The surface this nanobody covered was one face of a helix, the loop just after it, and a neighbouring beta strand whose edge was available for backbone pairing. The target was UPF0102 protein SAMN05216340_11712, from Bacillota. All structures and binding effects described here came from computation, not from measurement.

Target sequence: MKNMGLWGENKAVEFLKAKNYTILARNYHSRFGEIDIIARKQNTIIFVEVKTRKNTAFGFPAEFVDYQKQQKIMKTAQLYINDNFNAEFDYRFDIIEVFHYDDNKVKFNHLKGAFEL

Starting nanobody: EVQLVESGGGLVQPGGSLRLSCAASRFTSSLSGMYWVRQAPGKGLEWVSEINLDGGTTKYPDSVKGRFTISRDNAKNTLYLQMNSLRPEDTAVYYCAALDKDDDSGGEEFYTIYRGQGTLVTVSS

This is the structural model for those sequences.
């Protein structure tokens, strides 16, 4: 597949829907950065960073998101919140790692609350 | 490992009906849900319907709501999609899929999505 980033994001969306998340936005941009997926489950808004990894990495520690990227994601999330909500929600930042095995099998590591405000 | 095999696709006229079947090698207690997705020519995958493990909750996008019905027979390890009032835009390869939760590891959650090979549905005069 020539565009593994887009493929990985599409698979993460499929995964989140199968876990009963509602997708609110994809590739939300701000002057500070970008958030790959914004989703909702019940009263929680989830900002998701997607990482596509080689299948040989499955079982090894999750990839680190450095502090500067975390700050960009958090600032972008704050703009989304300000623009879209006037009620209290819980907020969470997740990482989803996507591992391609073949056309019939994809694995995921879902790191809920991978970093905090 | 979960193996999924779809059947029941074919050529049908607009307004017609088809019933798709998905035979699973087993339904396990670790499955979080089963669903149908489709891929129209030149398009990405589109979610079509979802059923939870106990069969009590079903979900559909507006594009198929009221026309498609998902169901499952746990004794036969089979998932069904009844498609009524078919339209040319329903033409696609339909895939059965299952979300399986692997063992947890230190606050991380691991999952596998299995997908079958697909069955072609063509809605055409």
């Amino acid at each position: 597949m020539k565009n593994m980033g887009l493929w990985g994001e599409n698979k993460a969306v499929e995964f989140l829907k199968a876990k009963n998340y509602t997708i609110l936005a994809r590739n939300y941009h701000s002057r500070f950065g970008e958030i790959d997926i914004i989703a909702r489950k019940q009263n929680t808004i989830i900002f998701v960073e997607v990482k596509t990894r080689k299948n040989t990495a499955f079982g090894f520690p999750a990839e680190f998101v450095d502090y500067q990227k975390q700050q960009k994601i958090m600032k972008t999330a704050q703009l989304y919140i300000n623009d879209n909500f006037n009620a209290e929600f819980d907020y969470r930042f997740d990482i989803i790692e996507v591992f391609h095995y073949d056309d019939n099998k994809v694995k995921f590591n879902h790191l809920k609350g991978a970093f905090e405000l | 490992e979960v193996q999924l095999v779809e059947s029941g696709g074919g050529l049908v006229q607009p307004g017609g009906s088809l019933r798709l079947s998905c035979a699973a090698s087993r339904f396990t207690s670790s499955l979080s849900g089963m669903y149908w997705v489709r891929q129209a020519p030149g398009k990405g995958l589109e979610w079509v319907s979802e059923i939870n493990l106990d069969g009590g909750t079903t979900k559909y996008p507006d594009s198929v709501k009221g026309r498609f019905t998902i169901s499952r027979d746990n004794a036969k390890n089979t998932l069904y999609l009844q498609m009524n009032s078919l339209r040319p835009e329903d033409t696609a390869v339909y895939y059965c899929a299952a979300l399986d939760k692997d063992d947890d590891s230190g606050g991380e959650e691991f999952y596998t999505i299995y997908r079958g090979q697909g069955t072609l549905v063509t809605v055409s005069s």

Numbering runs sequentially along each chain, not by an antibody scheme. In the starting model, CDR3 lay along the target strand and against the helix, while CDR1 and CDR2 met the end of the helix and the loop. Each variant was built on the baseline, meaning the best design up to that point, and compared with it.

Changing tyrosine 111 to alanine in CDR3 was predicted to be neutral, so the baseline stayed. The tyrosine had rested against target Phe15 and Lys19 and hydrogen bonded to that lysine. Alanine lost Lys19 but kept the Phe15 contact and the backbone pairing with target Phe108. A new backbone hydrogen bond between binder Gly107 and target Lys112 may have offset the loss.

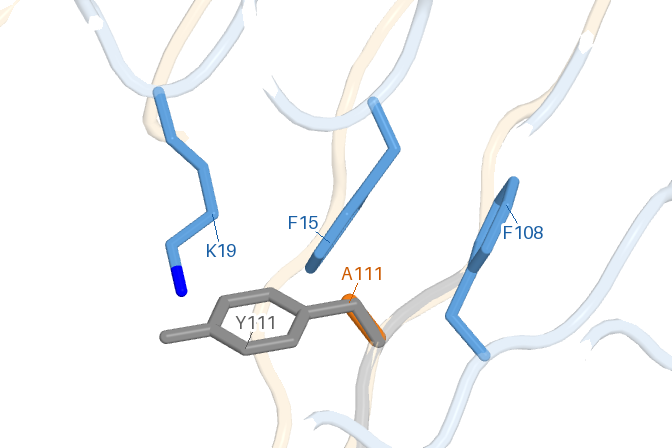
Tyrosine 111 to alanine, with the old side chain in gray, the new one in orange, and target Phe15, Lys19 and Phe108 in blue. Here and below, any dashes link polar atoms that lie close in one sampled model; the discussion ignores those that don't recur across predictions.

Tyrosine 114 to alanine, further along CDR3, was predicted to be strongly deleterious. The ring had lain against target Lys105, a common pairing because lysine has a long hydrocarbon stem. The variant could not be placed reliably on the target, so the importance of that packing was only an inference.

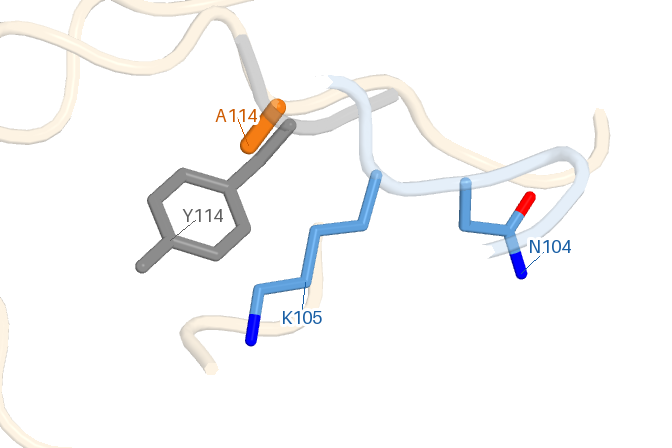
Tyrosine 114 to alanine, overlaid on the baseline pose near target Asn104 and Lys105.

In CDR1, tyrosine 35 to threonine had a strongly deleterious predicted effect. Tyrosine had covered Glu14 and Ala18 on the target helix and hydrogen bonded to Glu14. No dependable binding mode emerged for the variant. Threonine also carries a hydroxyl, but was probably too short to span the same distance.

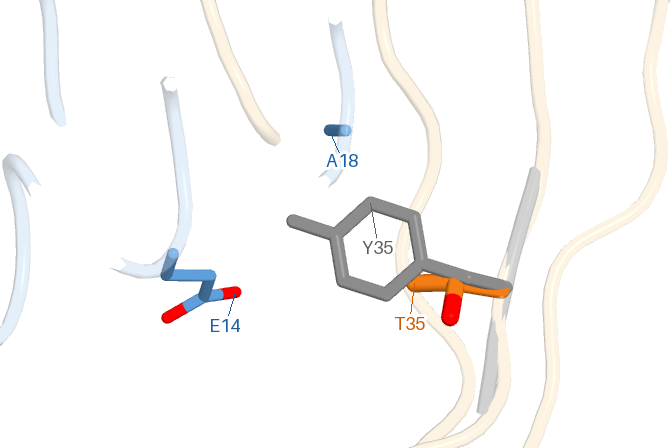
Tyrosine 35 to threonine, superimposed on the baseline pose beside target Glu14 and Ala18.

For isoleucine 113 to valine in CDR3, the prediction was severely deleterious. Isoleucine had bridged the target's helix and strand, touching Glu14, Phe15 and Phe108 while its backbone paired with Val106. Valine is only one carbon smaller, yet the nanobody's placement became uncertain, suggesting that this spot needed a close hydrophobic fit.

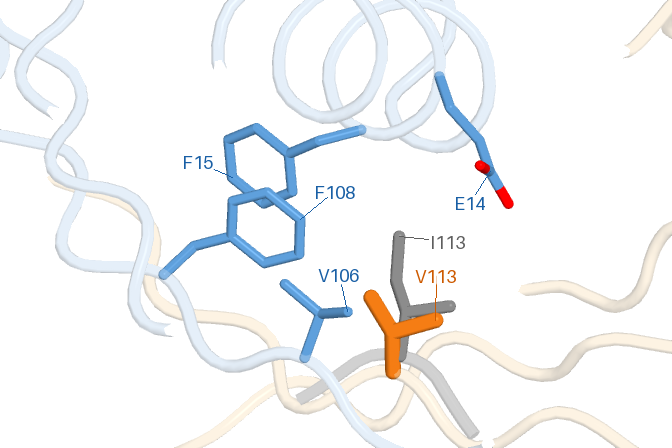
Isoleucine 113 to valine, laid onto the baseline pose among target Glu14, Phe15, Val106 and Phe108.

Glutamate 108 to glycine in CDR3 was predicted to be beneficial, and this variant became the baseline. Glutamate had hydrogen bonded to target Asn109 and leaned on both it and Leu111, whereas glycine only grazed Asn109. Losing contacts did not explain the gain. Glycine may have eased the loop's backbone geometry, or avoided the cost of holding a charge beside a leucine.

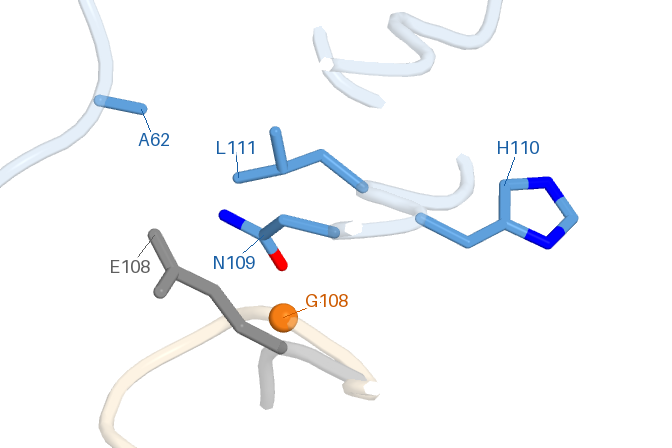
Glutamate 108 to glycine, with target Ala62, Asn109, His110 and Leu111.

With Gly108 in place, aspartate 102 to glutamate in CDR3 came out neutral in the prediction and was not kept. Either acid formed a salt bridge with target Lys107, whose flexibility presumably accommodated the extra length. Binder Glu50 also regained a contact with target Ala18 seen in the starting model, without a clear overall advantage.

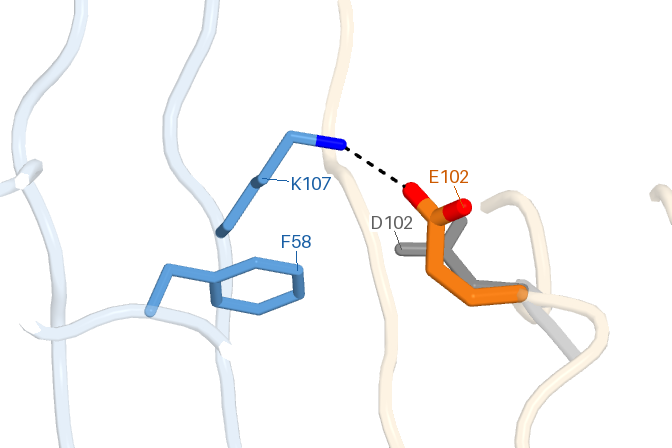
Aspartate 102 to glutamate, near target Phe58 and Lys107.

Substituting tyrosine 111 to asparagine was predicted to be strongly deleterious. The nanobody adopted a different pose, in which this residue left target Phe15 and Lys19, met target Phe58 and hydrogen bonded to target Asn109. Its backbone paired with target His110 as well as Phe108. A small polar amide may have been a poor partner for Phe15, which even alanine had continued to touch.

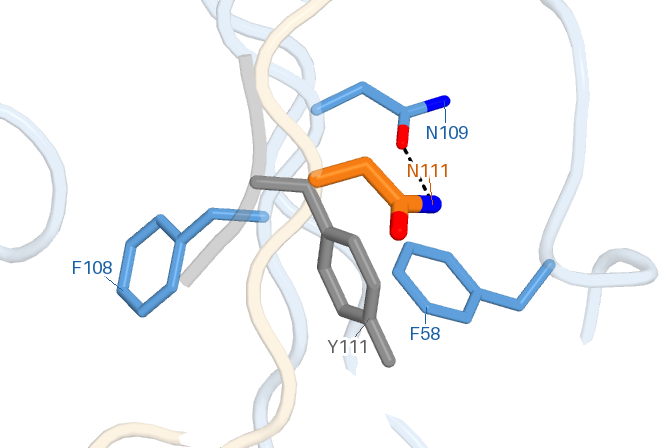
Tyrosine 111 to asparagine, with the old binder laid onto the new pose beside target Phe58, Phe108 and Asn109.

At the same position, tyrosine 111 to methionine was computed to be strongly deleterious. Methionine kept the contact with target Phe15 and the backbone bond to Phe108, but lost Lys19. Alanine had done likewise with little effect, so those contacts alone did not explain the penalty. The alanine variant had, however, gained a backbone bond elsewhere and been built on a different baseline.

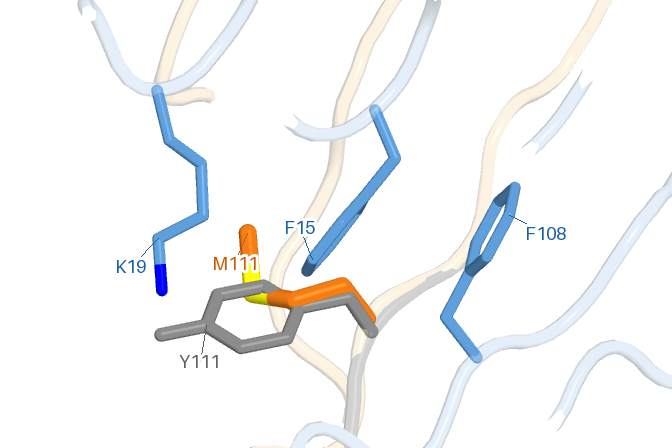
Tyrosine 111 to methionine, with target Phe15, Lys19 and Phe108.

Leucine 99 to aspartate and glutamate 109 to tyrosine, made together in CDR3, were predicted to be severely deleterious. Leucine had sat against target Phe15, Ala18 and Lys19. Glutamate had formed salt bridges with target Lys19 and Lys112 and paired its backbone with His110. The variant gave no trustworthy complex. Putting a charge on a largely nonpolar patch was a plausible cause, but neither substitution was tested alone.

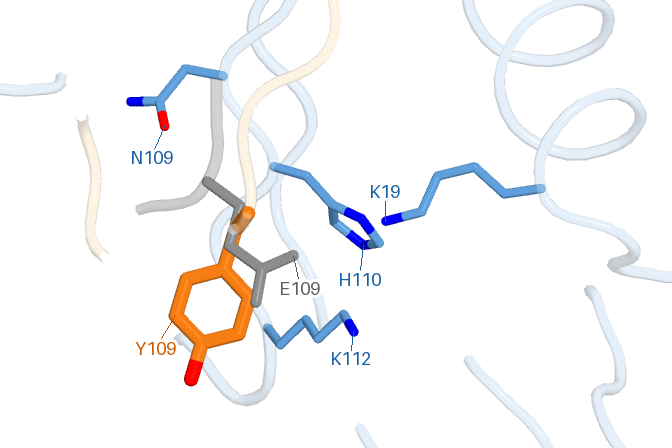
Glutamate 109 to tyrosine, overlaid on the baseline pose with target Lys19, Asn109, His110 and Lys112.

Glycine 33 to alanine in CDR1 had a beneficial predicted effect and joined Gly108 in the baseline. Glycine had made no consistent contact with the target. The added methyl just brushed target Ala18, and binder Glu50 settled against that same residue. With so light a touch, the benefit could have come from filling a small gap or from steadying the binder's backbone.

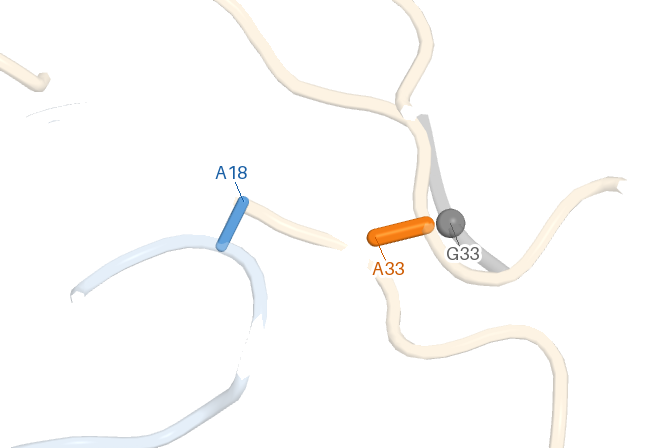
Glycine 33 to alanine, beside target Ala18.

The combination of tyrosine 35 to leucine in CDR1 and alanine 97 to valine in CDR3 was predicted to be strongly deleterious. Leucine still reached target Ala18 but lost both the packing and the hydrogen bond with Glu14. Binder Glu50, Lys59 and Ile113 also lost their contacts with target Ala18, Asn20 and Glu14, respectively. Removing the tyrosine looked the likelier cause, given the threonine result. Binder position 97 made no steady target contact in either form, though an indirect effect remained possible.

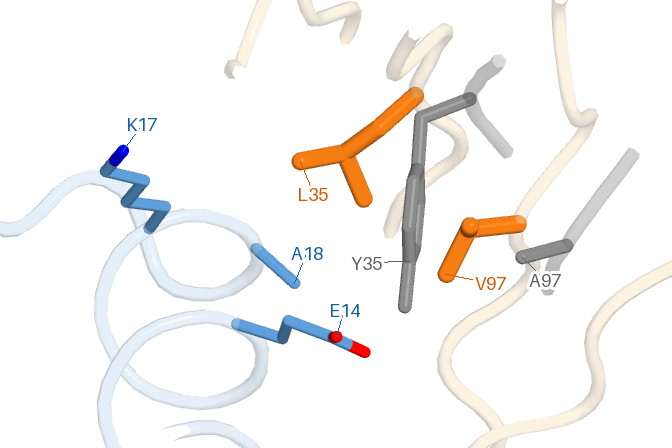
Tyrosine 35 to leucine and alanine 97 to valine, with target Glu14, Lys17 and Ala18.

Glutamate 50 to glutamine in CDR2, paired with glutamate 109 to asparagine in CDR3, was predicted to be beneficial, and both were carried forward. Gln50 stayed against target Ala18 and added hydrogen bonds to its backbone and to target Asn20, which binder Asn52 now bonded as well. Unlike a carboxylate, an amide can donate hydrogen bonds, which may have suited the free carbonyls at the end of a helix. Binder Asn109 gave up the salt bridges to target Lys19 and Lys112 but kept the backbone pairing with His110. The contributions of the two substitutions could not be separated.

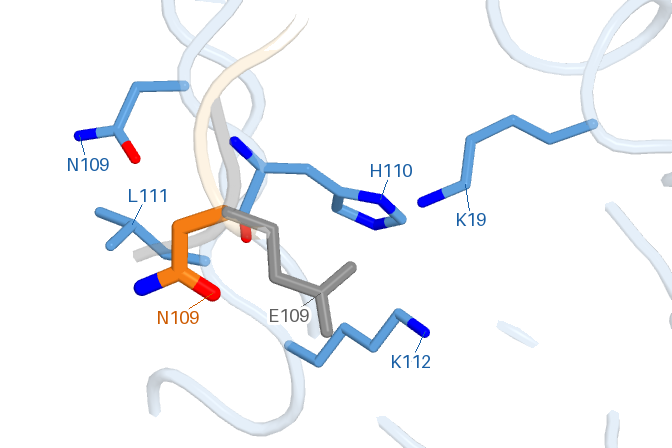
Glutamate 109 to asparagine, with target Lys19, Asn109, His110, Leu111 and Lys112.

On that baseline, alanine 33 to arginine was modelled as strongly deleterious. The light contact with target Ala18 disappeared, and arginine found no stable partner. The pose shifted, and binder Asn52 lost its hydrogen bond to target Asn20. There was probably room here for a methyl group but not for a long, charged side chain.

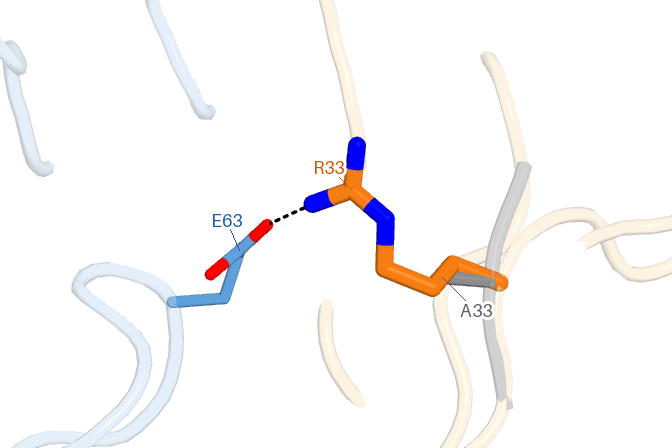
Alanine 33 to arginine, with the old binder superimposed on the new pose and target Glu63 drawn.

Tyrosine 35 to tryptophan was predicted to be deleterious. The indole reproduced the packing against target Glu14 and Ala18 and the hydrogen bond to Glu14, but binder Gln50 no longer rested against Ala18. The larger ring may have crowded its neighbour, while the preserved contacts could explain why the penalty was milder than in the threonine and leucine variants.

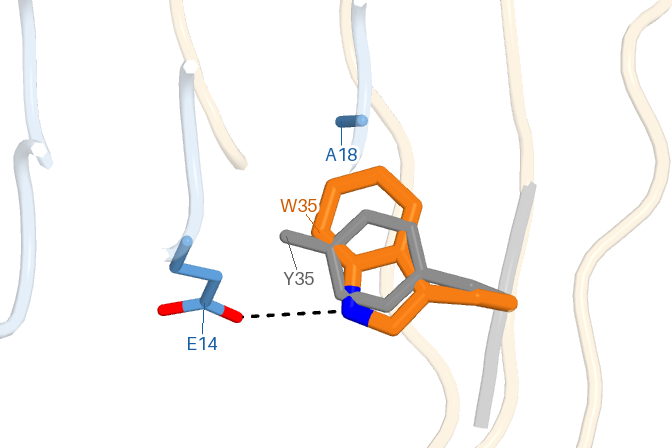
Tyrosine 35 to tryptophan, beside target Glu14 and Ala18.

Together, asparagine 52 to histidine in CDR2 and leucine 99 to threonine in CDR3 gave a severely deleterious prediction. The asparagine had hydrogen bonded to target Asn20, and the leucine had covered target Phe15 and Ala18. The variant's position on the target was too uncertain to interpret. Either substitution could have been responsible, although this outcome resembled that of the other pair that put a polar residue at binder position 99.

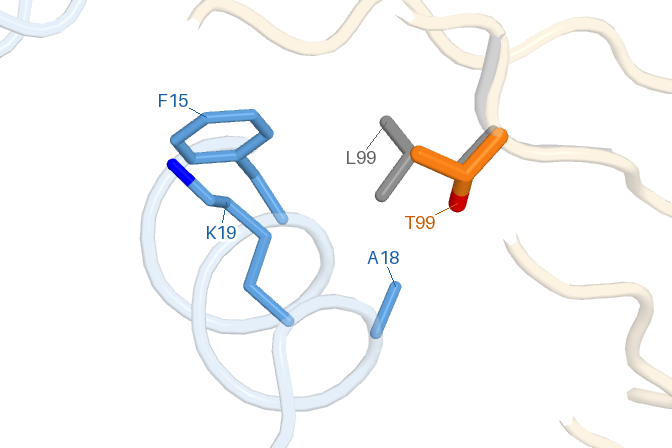
Leucine 99 to threonine, laid onto the baseline pose near target Phe15, Ala18 and Lys19.

Changing isoleucine 113 to histidine was predicted to be strongly deleterious. Histidine kept the backbone bond to target Val106, touched Val106 and Phe108, and hydrogen bonded to Glu14, but no longer packed against Glu14 or Phe15. Elsewhere, binder Ala33 sat more firmly on target Ala18, while binder Arg115 lost its hydrogen bond to the backbone of target Asp103. As with valine, isoleucine's particular nonpolar shape seemed to matter, and a new polar bond did not make up for it.

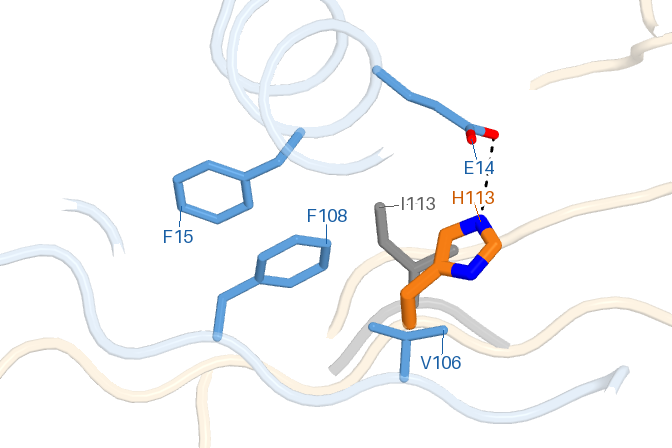
Isoleucine 113 to histidine, among target Glu14, Phe15, Val106 and Phe108.

Tyrosine 111 to methionine, repeated on the updated baseline, was predicted to be deleterious. This time methionine reached both target Phe15 and Lys19 and kept the backbone pairing with Phe108. The hydrogen bond to Lys19 was gone, as was the one from binder Thr112 to target Lys107. Retained packing on Lys19 may have softened the penalty, though the contacts still did not show why methionine fared worse than alanine.

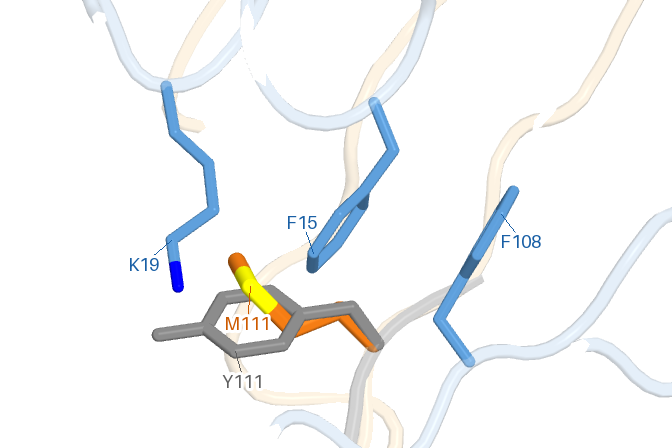
Tyrosine 111 to methionine, alongside target Phe15, Lys19 and Phe108.

The best design overall carried glycine 33 to alanine, glutamate 50 to glutamine, glutamate 108 to glycine and glutamate 109 to asparagine. Together these were predicted to be strongly beneficial relative to the start, and the interface was modelled with confidence.

Final nanobody: EVQLVESGGGLVQPGGSLRLSCAASRFTSSLSAMYWVRQAPGKGLEWVSQINLDGGTTKYPDSVKGRFTISRDNAKNTLYLQMNSLRPEDTAVYYCAALDKDDDSGGGNFYTIYRGQGTLVTVSS

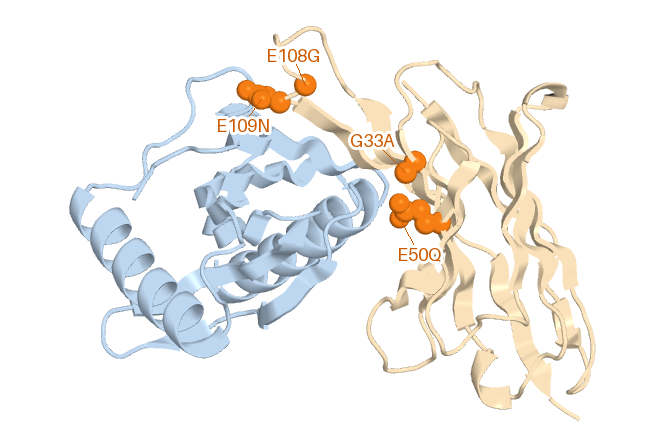
The whole final complex, with the target in pale blue, the binder in pale orange and the side chains that differ from the start as orange spheres.

The predictions favored a binder that paired with the target strand, using the backbones of its Asn109, Tyr111, Ile113 and Arg115 against target His110, Phe108, Val106 and Asn104. Along that stretch they preferred isoleucine at 113 between helix and strand, and tyrosine at 114 against target Lys105. Binder position 111 accepted tyrosine or, on the starting design, alanine, and either acid served at 102 opposite target Lys107. On the helix, they favored binder Tyr35 for its reach to target Glu14, a small alanine at 33, and probably a nonpolar leucine at 99, although that residue was only changed in pairs. Neutral amides at binder positions 50 and 109 were favored jointly, with Gln50, Asn52 and Lys59 all hydrogen bonding to target Asn20, and glycine was preferred over glutamate at 108.

The substitutions to avoid, by these predictions, were arginine at 33, a smaller or bulkier residue at 35, asparagine or methionine at 111, valine or histidine at 113, alanine at 114, and probably polar residues at 99. In the models, a close fit around target Glu14, Phe15 and Ala18 appeared to count for more than simply adding polar contacts.